Client: What is the target, and where does the binder sit?

Consultant: It is RlmH, a 23S ribosomal RNA methyltransferase from Clostridiaceae. The binder, a nanobody, sits on a mostly helical surface that mixes hydrophobic and acidic side chains. All structures and outcomes here are computed predictions, not measurements.

Client: The target sequence is: MTIHLLCLGTLKENYLKDAQRDLVASLVRKNGINSCQIIEFNEEPLNEQASQGQIQSALAMEATRIREKIPKNARLICLDINGKPAKPDFFAAVRTKMQDIGQTDLVLIIGGSNGIHESLKRQAKHRISFSHLTYPHQLFRIALLEALALYL

The starting nanobody is: QVQLVESGGGSVQAGGSLRLSCAASGQTIIIFVMGWFRQAPGKEREGVAALRLLLGVPYYADSVKGRFTVSLDNAKNTVYLQMNSLKPEDTALYYCAAALLPRRGGLRPADYAYWGQGTQVTVSA

This is the structural model for those sequences.
């Protein structure tokens, strides 16, 4: 299995970069995990007073760039605040299903400040959240990697 | 640099309860795991409980499962150890520890970079 983490934004602090490297190293040591590739995308710029239409246009442009990096026949997961809360057994079930149907590519999308365009959410097989946790946006990637390292 | 301050230690009778607190300060960096350790006289330091702070996943030594609960108060940046049904065997100096990398296995002292000075817990028969 190859894991593709497609992220809007970059990690700014060295301790977050260190945590990411440590978790990726743990993840790729699991049996059946060949690699974990992380691709960072720039958010489309928006003013604080941006209209809903301007927000949707920015999200659509981001979605176009993200979609170009999704392998064919991949299982797609979106991190969405309105998604189903991810429990430990969710990740194990996804891995089992992928093995059963011969899928080799797992793609996880972390949206930017304004989320993910609906077209990517509709394309995604799963939409998940980390309910009841409040932390800075940069920590979402680290929390997801920790969950994958523990439960995938 | 991270500074850890334990509080809440003391003396209780067997069957009693105590809540230990560990406040973390001095940080511009994130703590990924908080651990509780104890050392009785003449014994080696042992892991008691740990909490992965991002996911809220707790770990417990077998000797304390069902009696001890670890939790986080994000607003106070404080981790608690609730100790119920205390036994004389729980008498020890209790340490709080912090890990700055998200490592597996929360009960190994070698995984922790920062340590508090400890708080004494004494359980009388």
């Amino acid at each position: 299995m190859t894991i593709h983490l497609l992220c809007l934004g970059t990690l700014k602090e060295n301790y977050l970069k260190d945590a990411q490297r440590d978790l990726v190293a743990s993840l790729v040591r699991k049996n059946g995990i060949n690699s974990c590739q992380i691709i960072e995308f720039n958010e489309e710029p928006l003013n604080e007073q941006a209209s809903q239409g301007q927000i949707q246009s920015a999200l659509a442009m981001e979605a176009t760039r993200i979609r170009e990096k999704i392998p064919k026949n991949a299982r797609l997961i979106c991190l969405d605040i309105n998604g189903k809360p991810a429990k430990p057994d969710f990740f194990a079930a996804v891995r089992t299903k992928m093995q059963d149907i011969g899928q080799t590519d797992l793609v996880l999308i972390i949206g930017g400040s304004n989320g993910i365009h609906e077209s990517l959410k509709r394309q995604a097989k799963h939409r998940i959240s980390f309910s009841h946790l409040t932390y800075p946006h940069q920590l979402f990637r680290i929390a997801l990697l920790e969950a994958l390292a523990l439960y995938l | 640099q991270v500074q850890l301050v334990e509080s809440g230690g003391g003396s209780v009778q067997a069957g009693g309860s105590l809540r230990l607190s560990c406040a973390a300060s001095g940080q511009t960096i994130i703590i990924f795991v908080m651990g509780w350790f104890r050392q009785a006289p003449g014994k080696e330091r042992e892991g008691v409980a740990a909490l992965r702070l991002l996911l809220g996943v707790p770990y417990y030594a077998d000797s304390v499962k069902g009696r001890f609960t670890v939790s986080l108060d994000n607003a106070k940046n404080t981790v608690y150890l609730q100790m119920n049904s205390l036994k004389p065997e729980d008498t020890a100096l209790y340490y709080c520890a912090a890990a700055l990398l998200p490592r597996r296995g929360g009960l190994r002292p070698a995984d922790y970079a920062y340590w508090g000075q400890g708080t004494q817990v004494t359980v009388s028969a």

How do they meet?

Consultant: I number sequentially along each chain. In the binder's CDR1, Ile29 and Ile30 lie against target Tyr15, and Phe32 against Ala19 and Ile142. In CDR2, Arg52 forms a salt bridge with target Glu146, while Leu54 and Leu55 cover the surface around Ala143. In CDR3, Leu101 meets target Asp18 and Asp22, and Pro102 meets Ala19 and Leu23.

Client: Would a variant with phenylalanine in place of both Leu54 and Arg104 bind better or worse than the start?

Consultant: Far worse, by prediction. Leu54 fits against target Tyr135, Ile142 and Ala143, while Arg104 has no stable partner. The variant cannot be placed reliably, so crowding by the ring at 54 is only a guess.

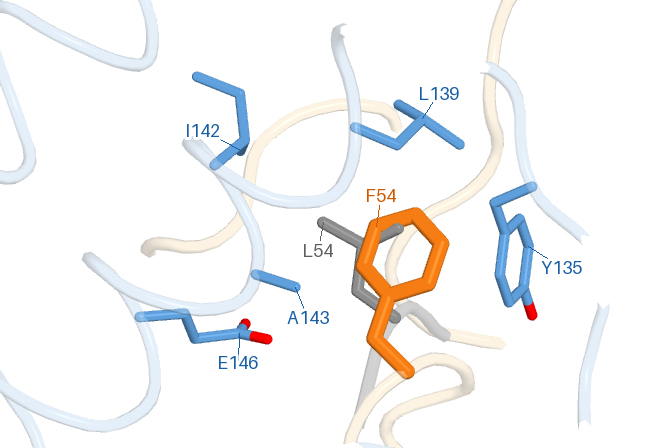
Phenylalanine in place of Leu54, with the old side chain gray, the new one orange, and target Tyr135, Leu139, Ile142, Ala143 and Glu146 blue. The close-ups each come from a single predicted structure, whose polar contacts are dashed; some don't hold up in repeat predictions, and the text doesn't count them.

Client: Does arginine in place of Leu101 damage binding?

Consultant: It doesn't; predicted binding improves, making this the baseline. Leucine lies against target Asp18 and Asp22, where a positive charge may be more welcome, although the arginine makes no lasting contact. The binder shifts, bringing Thr28 onto target Tyr15 and Phe32 onto target Leu23 and Glu146.

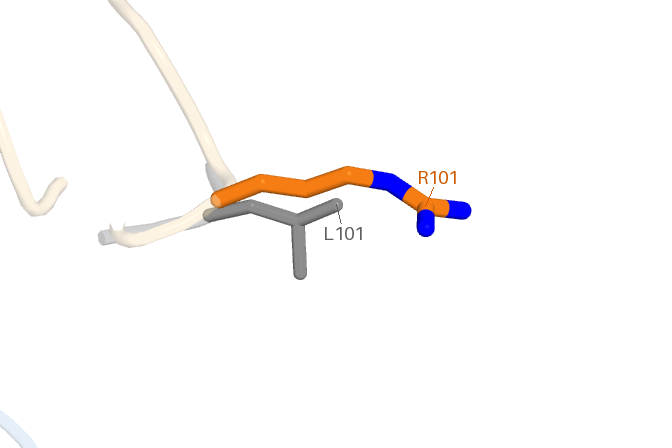
Arginine in place of Leu101, with the old binder overlaid on the new pose.

Client: Does a variant with valine in place of Leu100 hold on more tightly?

Consultant: Seemingly not; its modelled grip loosens greatly. Neither side chain engages the target, but the binder moves, and its Thr28 and Ile30 leave target Tyr15. Valine, branched closer to the backbone, may reshape CDR3.

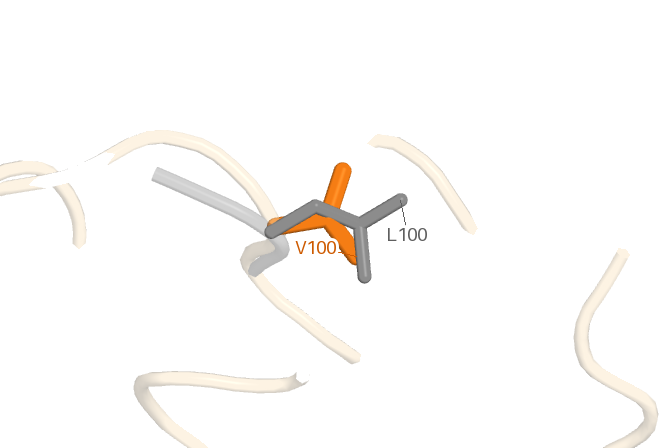
Valine in place of Leu100, with the old binder overlaid on the new pose.

Client: Is binding gained or reduced with phenylalanine in place of Leu53 and aspartate in place of Leu54?

Consultant: Sharply reduced, in the prediction, and no dependable pose emerges. Leu53 only grazes target Tyr135, whereas Leu54 nestles among Tyr135, Ile142 and Ala143. Burying a charge there is probably costly, though either mutation could contribute.

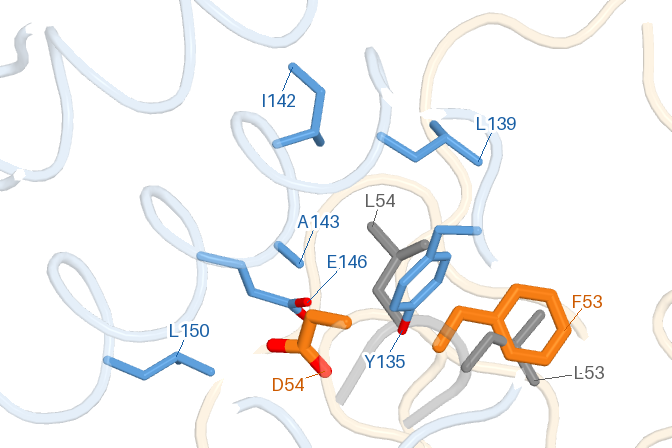
Phenylalanine in place of Leu53 and aspartate in place of Leu54, overlaid on the earlier pose near target Tyr135, Ile142 and Ala143.

Client: Would valine in place of Thr28 and glutamine in place of Leu54 bind better or worse than the baseline?

Consultant: Far worse, as computed. Val28 loses threonine's contact with target Tyr15. Gln54 keeps the backbone hydrogen bond to target Tyr135 but loses Ile142, suggesting that a polar amide suits this greasy patch poorly.

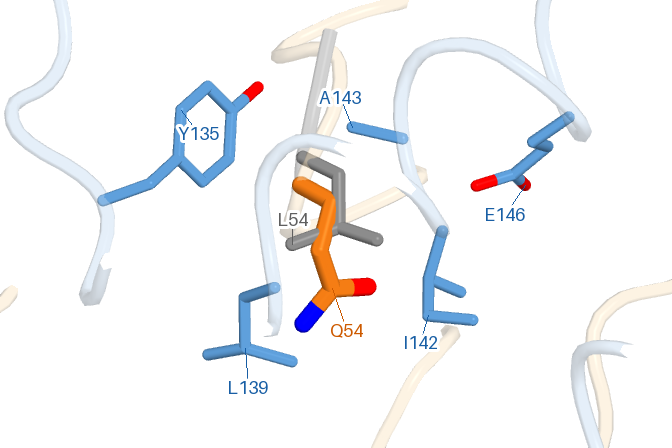
Glutamine in place of Leu54, beside target Tyr135, Ile142 and Ala143.

Client: Is binding damaged by valine in place of Thr28 with phenylalanine in place of Pro102?

Consultant: It isn't; predicted binding is stable, and the baseline stays. Pro102 touches target Leu23 and Glu146. In a shifted pose, Phe102 adds target Ala19, Ile142 and a backbone hydrogen bond to Asp22. Val28 again loses target Tyr15, so gains and losses may cancel.

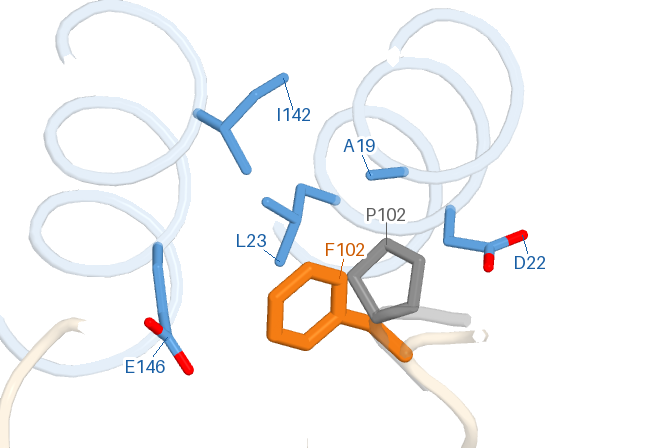
Phenylalanine in place of Pro102 near target Ala19, Asp22, Leu23 and Ile142, with the old binder overlaid on the new pose.

Client: Does the binder hold tighter with lysine in place of Phe32 and methionine in place of Arg103?

Consultant: Seemingly not; its predicted grip is far looser, with no trustworthy pose. Phe32 rests on target Leu23, Ile142 and Glu146, while Arg103 just brushes target Leu150. Trading an aromatic face for a charged chain is the likelier cause.

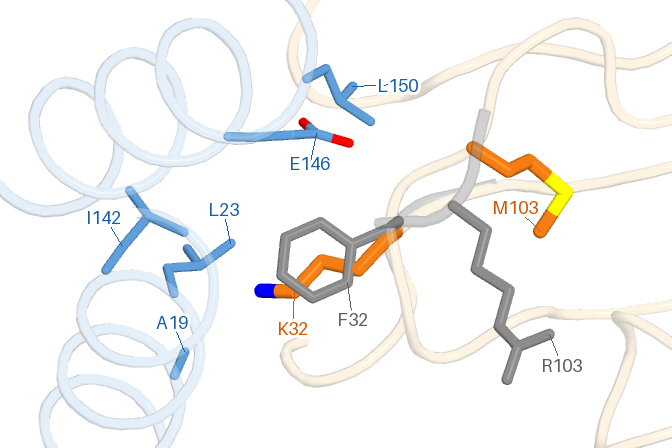
Lysine in place of Phe32 and methionine in place of Arg103, overlaid on the earlier pose near target Leu23, Ile142 and Leu150.

Client: Is binding gained or reduced with tyrosine in place of Arg52?

Consultant: Predicted binding is greatly reduced, and the binder's placement becomes uncertain. Arg52 lies along target Glu146 and Leu150 and pairs with the glutamate's charge. Neutral tyrosine cannot form that salt bridge, which plausibly explains why this single mutation costs so much.

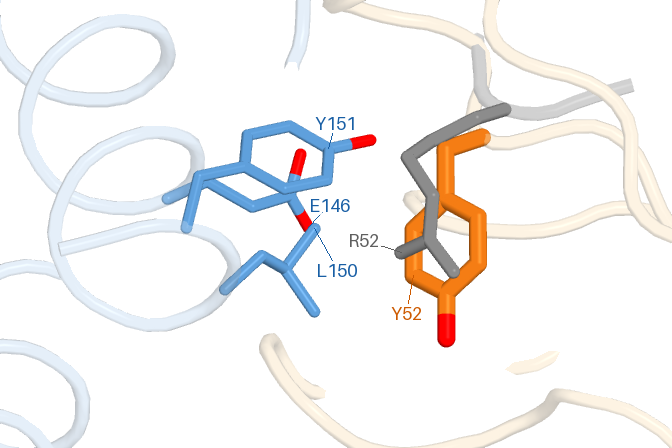
Tyrosine in place of Arg52, beside target Glu146, Leu150 and Tyr151.

Client: Would leucine in place of Ile29 and methionine in place of Leu54 bind better or worse?

Consultant: Worse than the baseline, by prediction. Position 29 skims target Tyr15 either way, and Met54 keeps leucine's contacts while adding target Leu139. However, the pose moves, taking Thr28 off target Tyr15 and putting Arg101 near the target's positive Arg21, which may outweigh the extra packing.

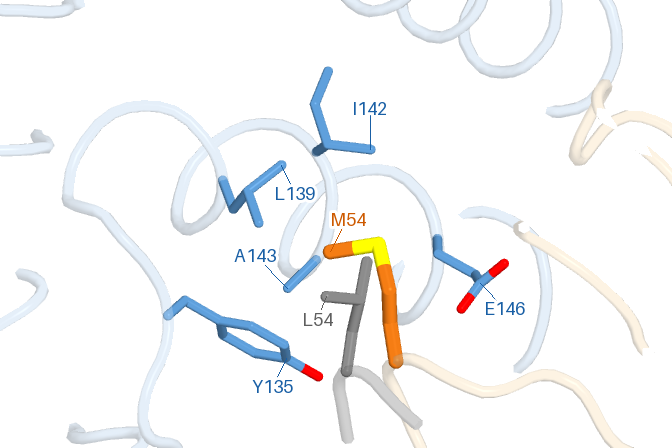
Methionine in place of Leu54, beside target Tyr135, Leu139, Ile142 and Ala143.

Client: Do isoleucine in place of Leu53 and phenylalanine in place of Pro102 damage binding?

Consultant: They don't; modelled binding improves, and both join the baseline. Ile53 gives up a faint touch on target Tyr135. Phe102 keeps proline's partners and adds target Ser26, Ala149, Leu150 and a backbone hydrogen bond to Asp22. Binder Arg104 also hydrogen-bonds to the backbone of target Ala149. The ring may fill space between the helices, but neither mutation is tested alone.

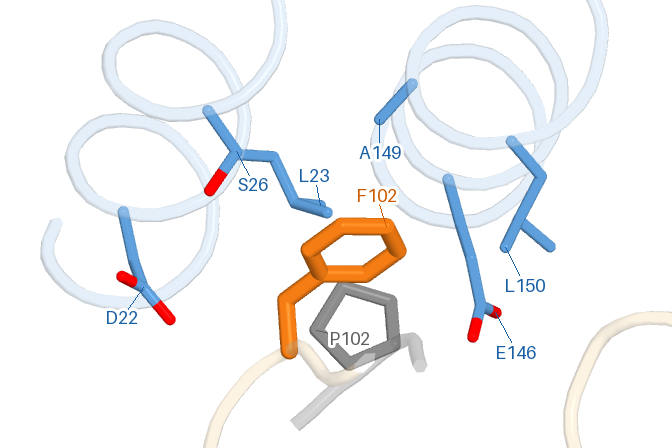
Phenylalanine in place of Pro102, beside target Asp22, Leu23, Ser26, Glu146, Ala149 and Leu150.

Client: Does serine in place of Thr28 give a tighter hold?

Consultant: Seemingly not; the predicted grip stays similar, and threonine remains. Both lean on target Tyr15, so threonine's extra methyl group appears dispensable.

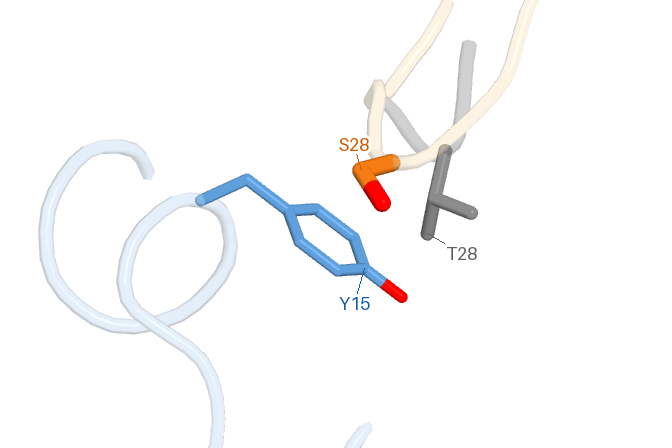
Serine in place of Thr28, beside target Tyr15.

Client: Is binding gained or reduced with serine in place of Ile29 and valine in place of Gly106?

Consultant: Gained, as computed, and this variant becomes the baseline. Position 29 still hardly reaches target Tyr15, and 106 has no regular partner before or after, so their own contacts don't explain it. The binder resettles, with Phe32 exchanging target Leu23 and Glu146 for Tyr15 and Ile142, and Arg52 gaining packing against target Glu146.

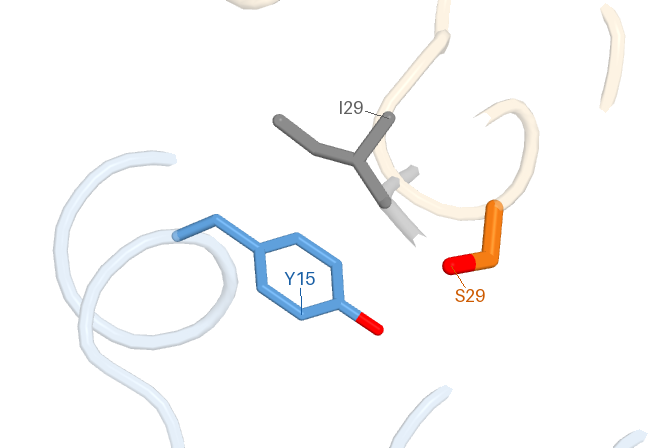
Serine in place of Ile29 near target Tyr15, with the old binder overlaid on the new pose.

Client: Would lysine in place of Arg52 and aspartate in place of Tyr59 bind better or worse?

Consultant: Far worse, the prediction says. Lys52 still touches target Glu146 but loses the salt bridge and Leu150. Asp59 loses tyrosine's marginal contact with that leucine, and binder Arg103 no longer pairs with target Asp22. Positive charge alone may not suffice at 52, though the added aspartate clouds that reading.

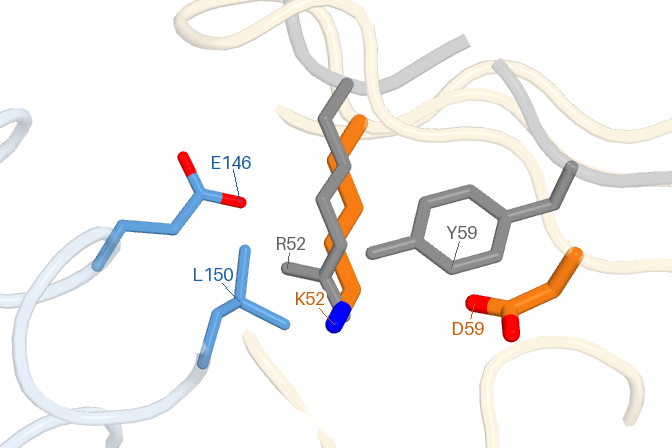
Lysine in place of Arg52 and aspartate in place of Tyr59, with target Glu146 and Leu150.

Client: Do histidine in place of Phe32 and arginine in place of Val57 damage binding?

Consultant: They do; predicted binding suffers badly, leaving no convincing pose. Phe32 sits among target Tyr15, Ala19 and Ile142, while Val57 merely skirts target Tyr151. Histidine may be too polar for that hollow, but the arginine could also be responsible.

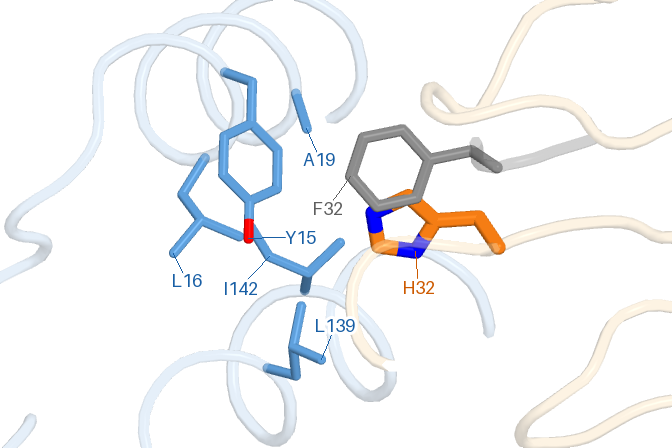
Histidine in place of Phe32, among target Tyr15, Leu16, Ala19, Leu139 and Ile142.

Client: Does a variant with phenylalanine in place of Leu55 and glycine in place of Arg101 hold on more tightly?

Consultant: Seemingly not; its computed grip weakens greatly. Leu55 covers target Ala143, Glu146 and Ala147. In a displaced pose, Phe55 keeps Ala147 but reaches another target patch including Pro88, Phe91 and Phe130. Gly101 loses the packing on target Asp18 and salt bridge to Asp22 that arginine makes in this baseline. The new contacts apparently cannot replace the old.

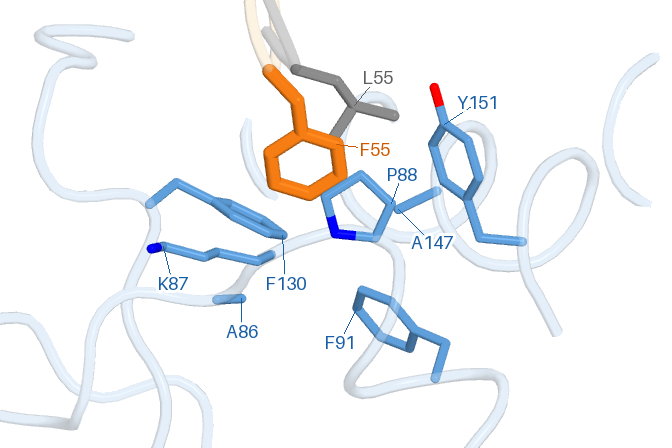
Phenylalanine in place of Leu55 near target Pro88, Phe91, Phe130 and Ala147, with the old binder overlaid on the new pose.

Client: Is binding gained or reduced with alanine in place of Arg52 and tyrosine in place of Arg101?

Consultant: Heavily reduced, by prediction, with no reliable arrangement of the complex. The arginines pair with target Glu146 and Asp22 respectively, so the variant probably suffers from leaving those acids without these partners.

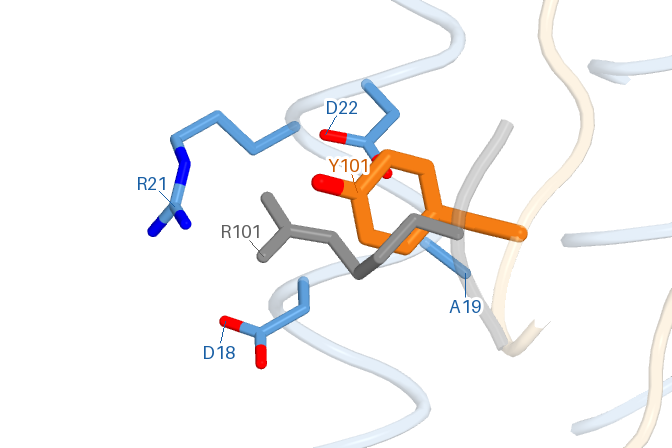
Tyrosine in place of Arg101, overlaid on the earlier pose near target Asp18, Ala19, Arg21 and Asp22.

Client: Would methionine in place of Arg52 and arginine in place of Leu55 bind better or worse?

Consultant: Far worse, as modelled, and the pose is unresolved. Methionine cannot keep the salt bridge to target Glu146, and Arg55 brings bulk and charge where leucine covers target Ala143 and Ala147. Either could be the cause.

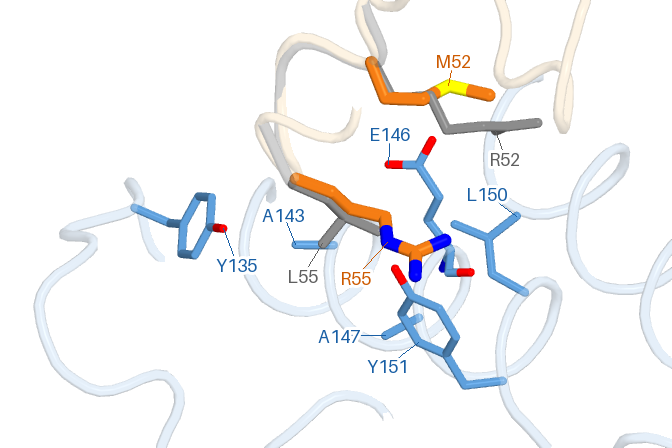
Methionine in place of Arg52 and arginine in place of Leu55, overlaid on the earlier pose near target Ala143, Glu146, Ala147 and Leu150.

Client: Which design comes out best?

Consultant: The one carrying Ser29, Ile53, Arg101, Phe102 and Val106. It is predicted to bind far better than the start, with a confidently modelled interface.

Its sequence is: QVQLVESGGGSVQAGGSLRLSCAASGQTSIIFVMGWFRQAPGKEREGVAALRILLGVPYYADSVKGRFTVSLDNAKNTVYLQMNSLKPEDTALYYCAAALRFRRGVLRPADYAYWGQGTQVTVSA

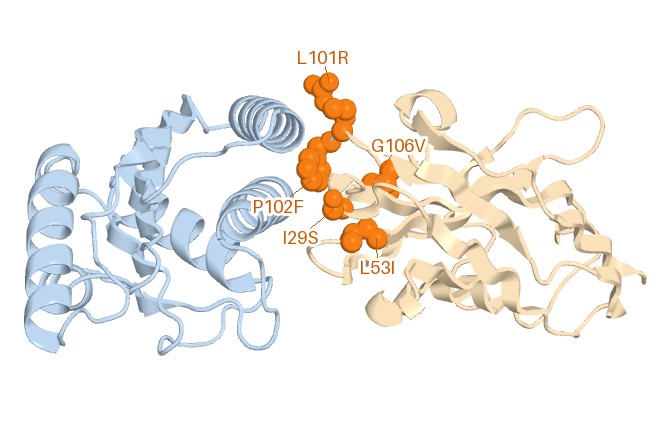
The final complex, with the target pale blue, the binder pale orange and side chains that differ from the start as orange spheres.

Client: So what does this target want from a binder?

Consultant: The predictions favor a hydrophobic core flanked by arginines. The binder's Phe32 supplies a ring for target Tyr15, Ala19 and Ile142, with Ile30 also on that tyrosine. Its Leu54 and Leu55 supply aliphatic chains for the target surface around Tyr135, Ala143 and Ala147, and its Phe102 spans the helices at target Leu23 and Ile142. Around them, Arg52 pairs with target Glu146, and Arg101 and Arg103 with target Asp22.

The predictions disfavor replacing Arg52, putting polar side chains at binder positions 32 or 54, or enlarging the leucines at 54 and 55, though most of that evidence comes from paired mutations. They also favor keeping the binder's Leu100 over valine, even though it makes no stable contact with the target.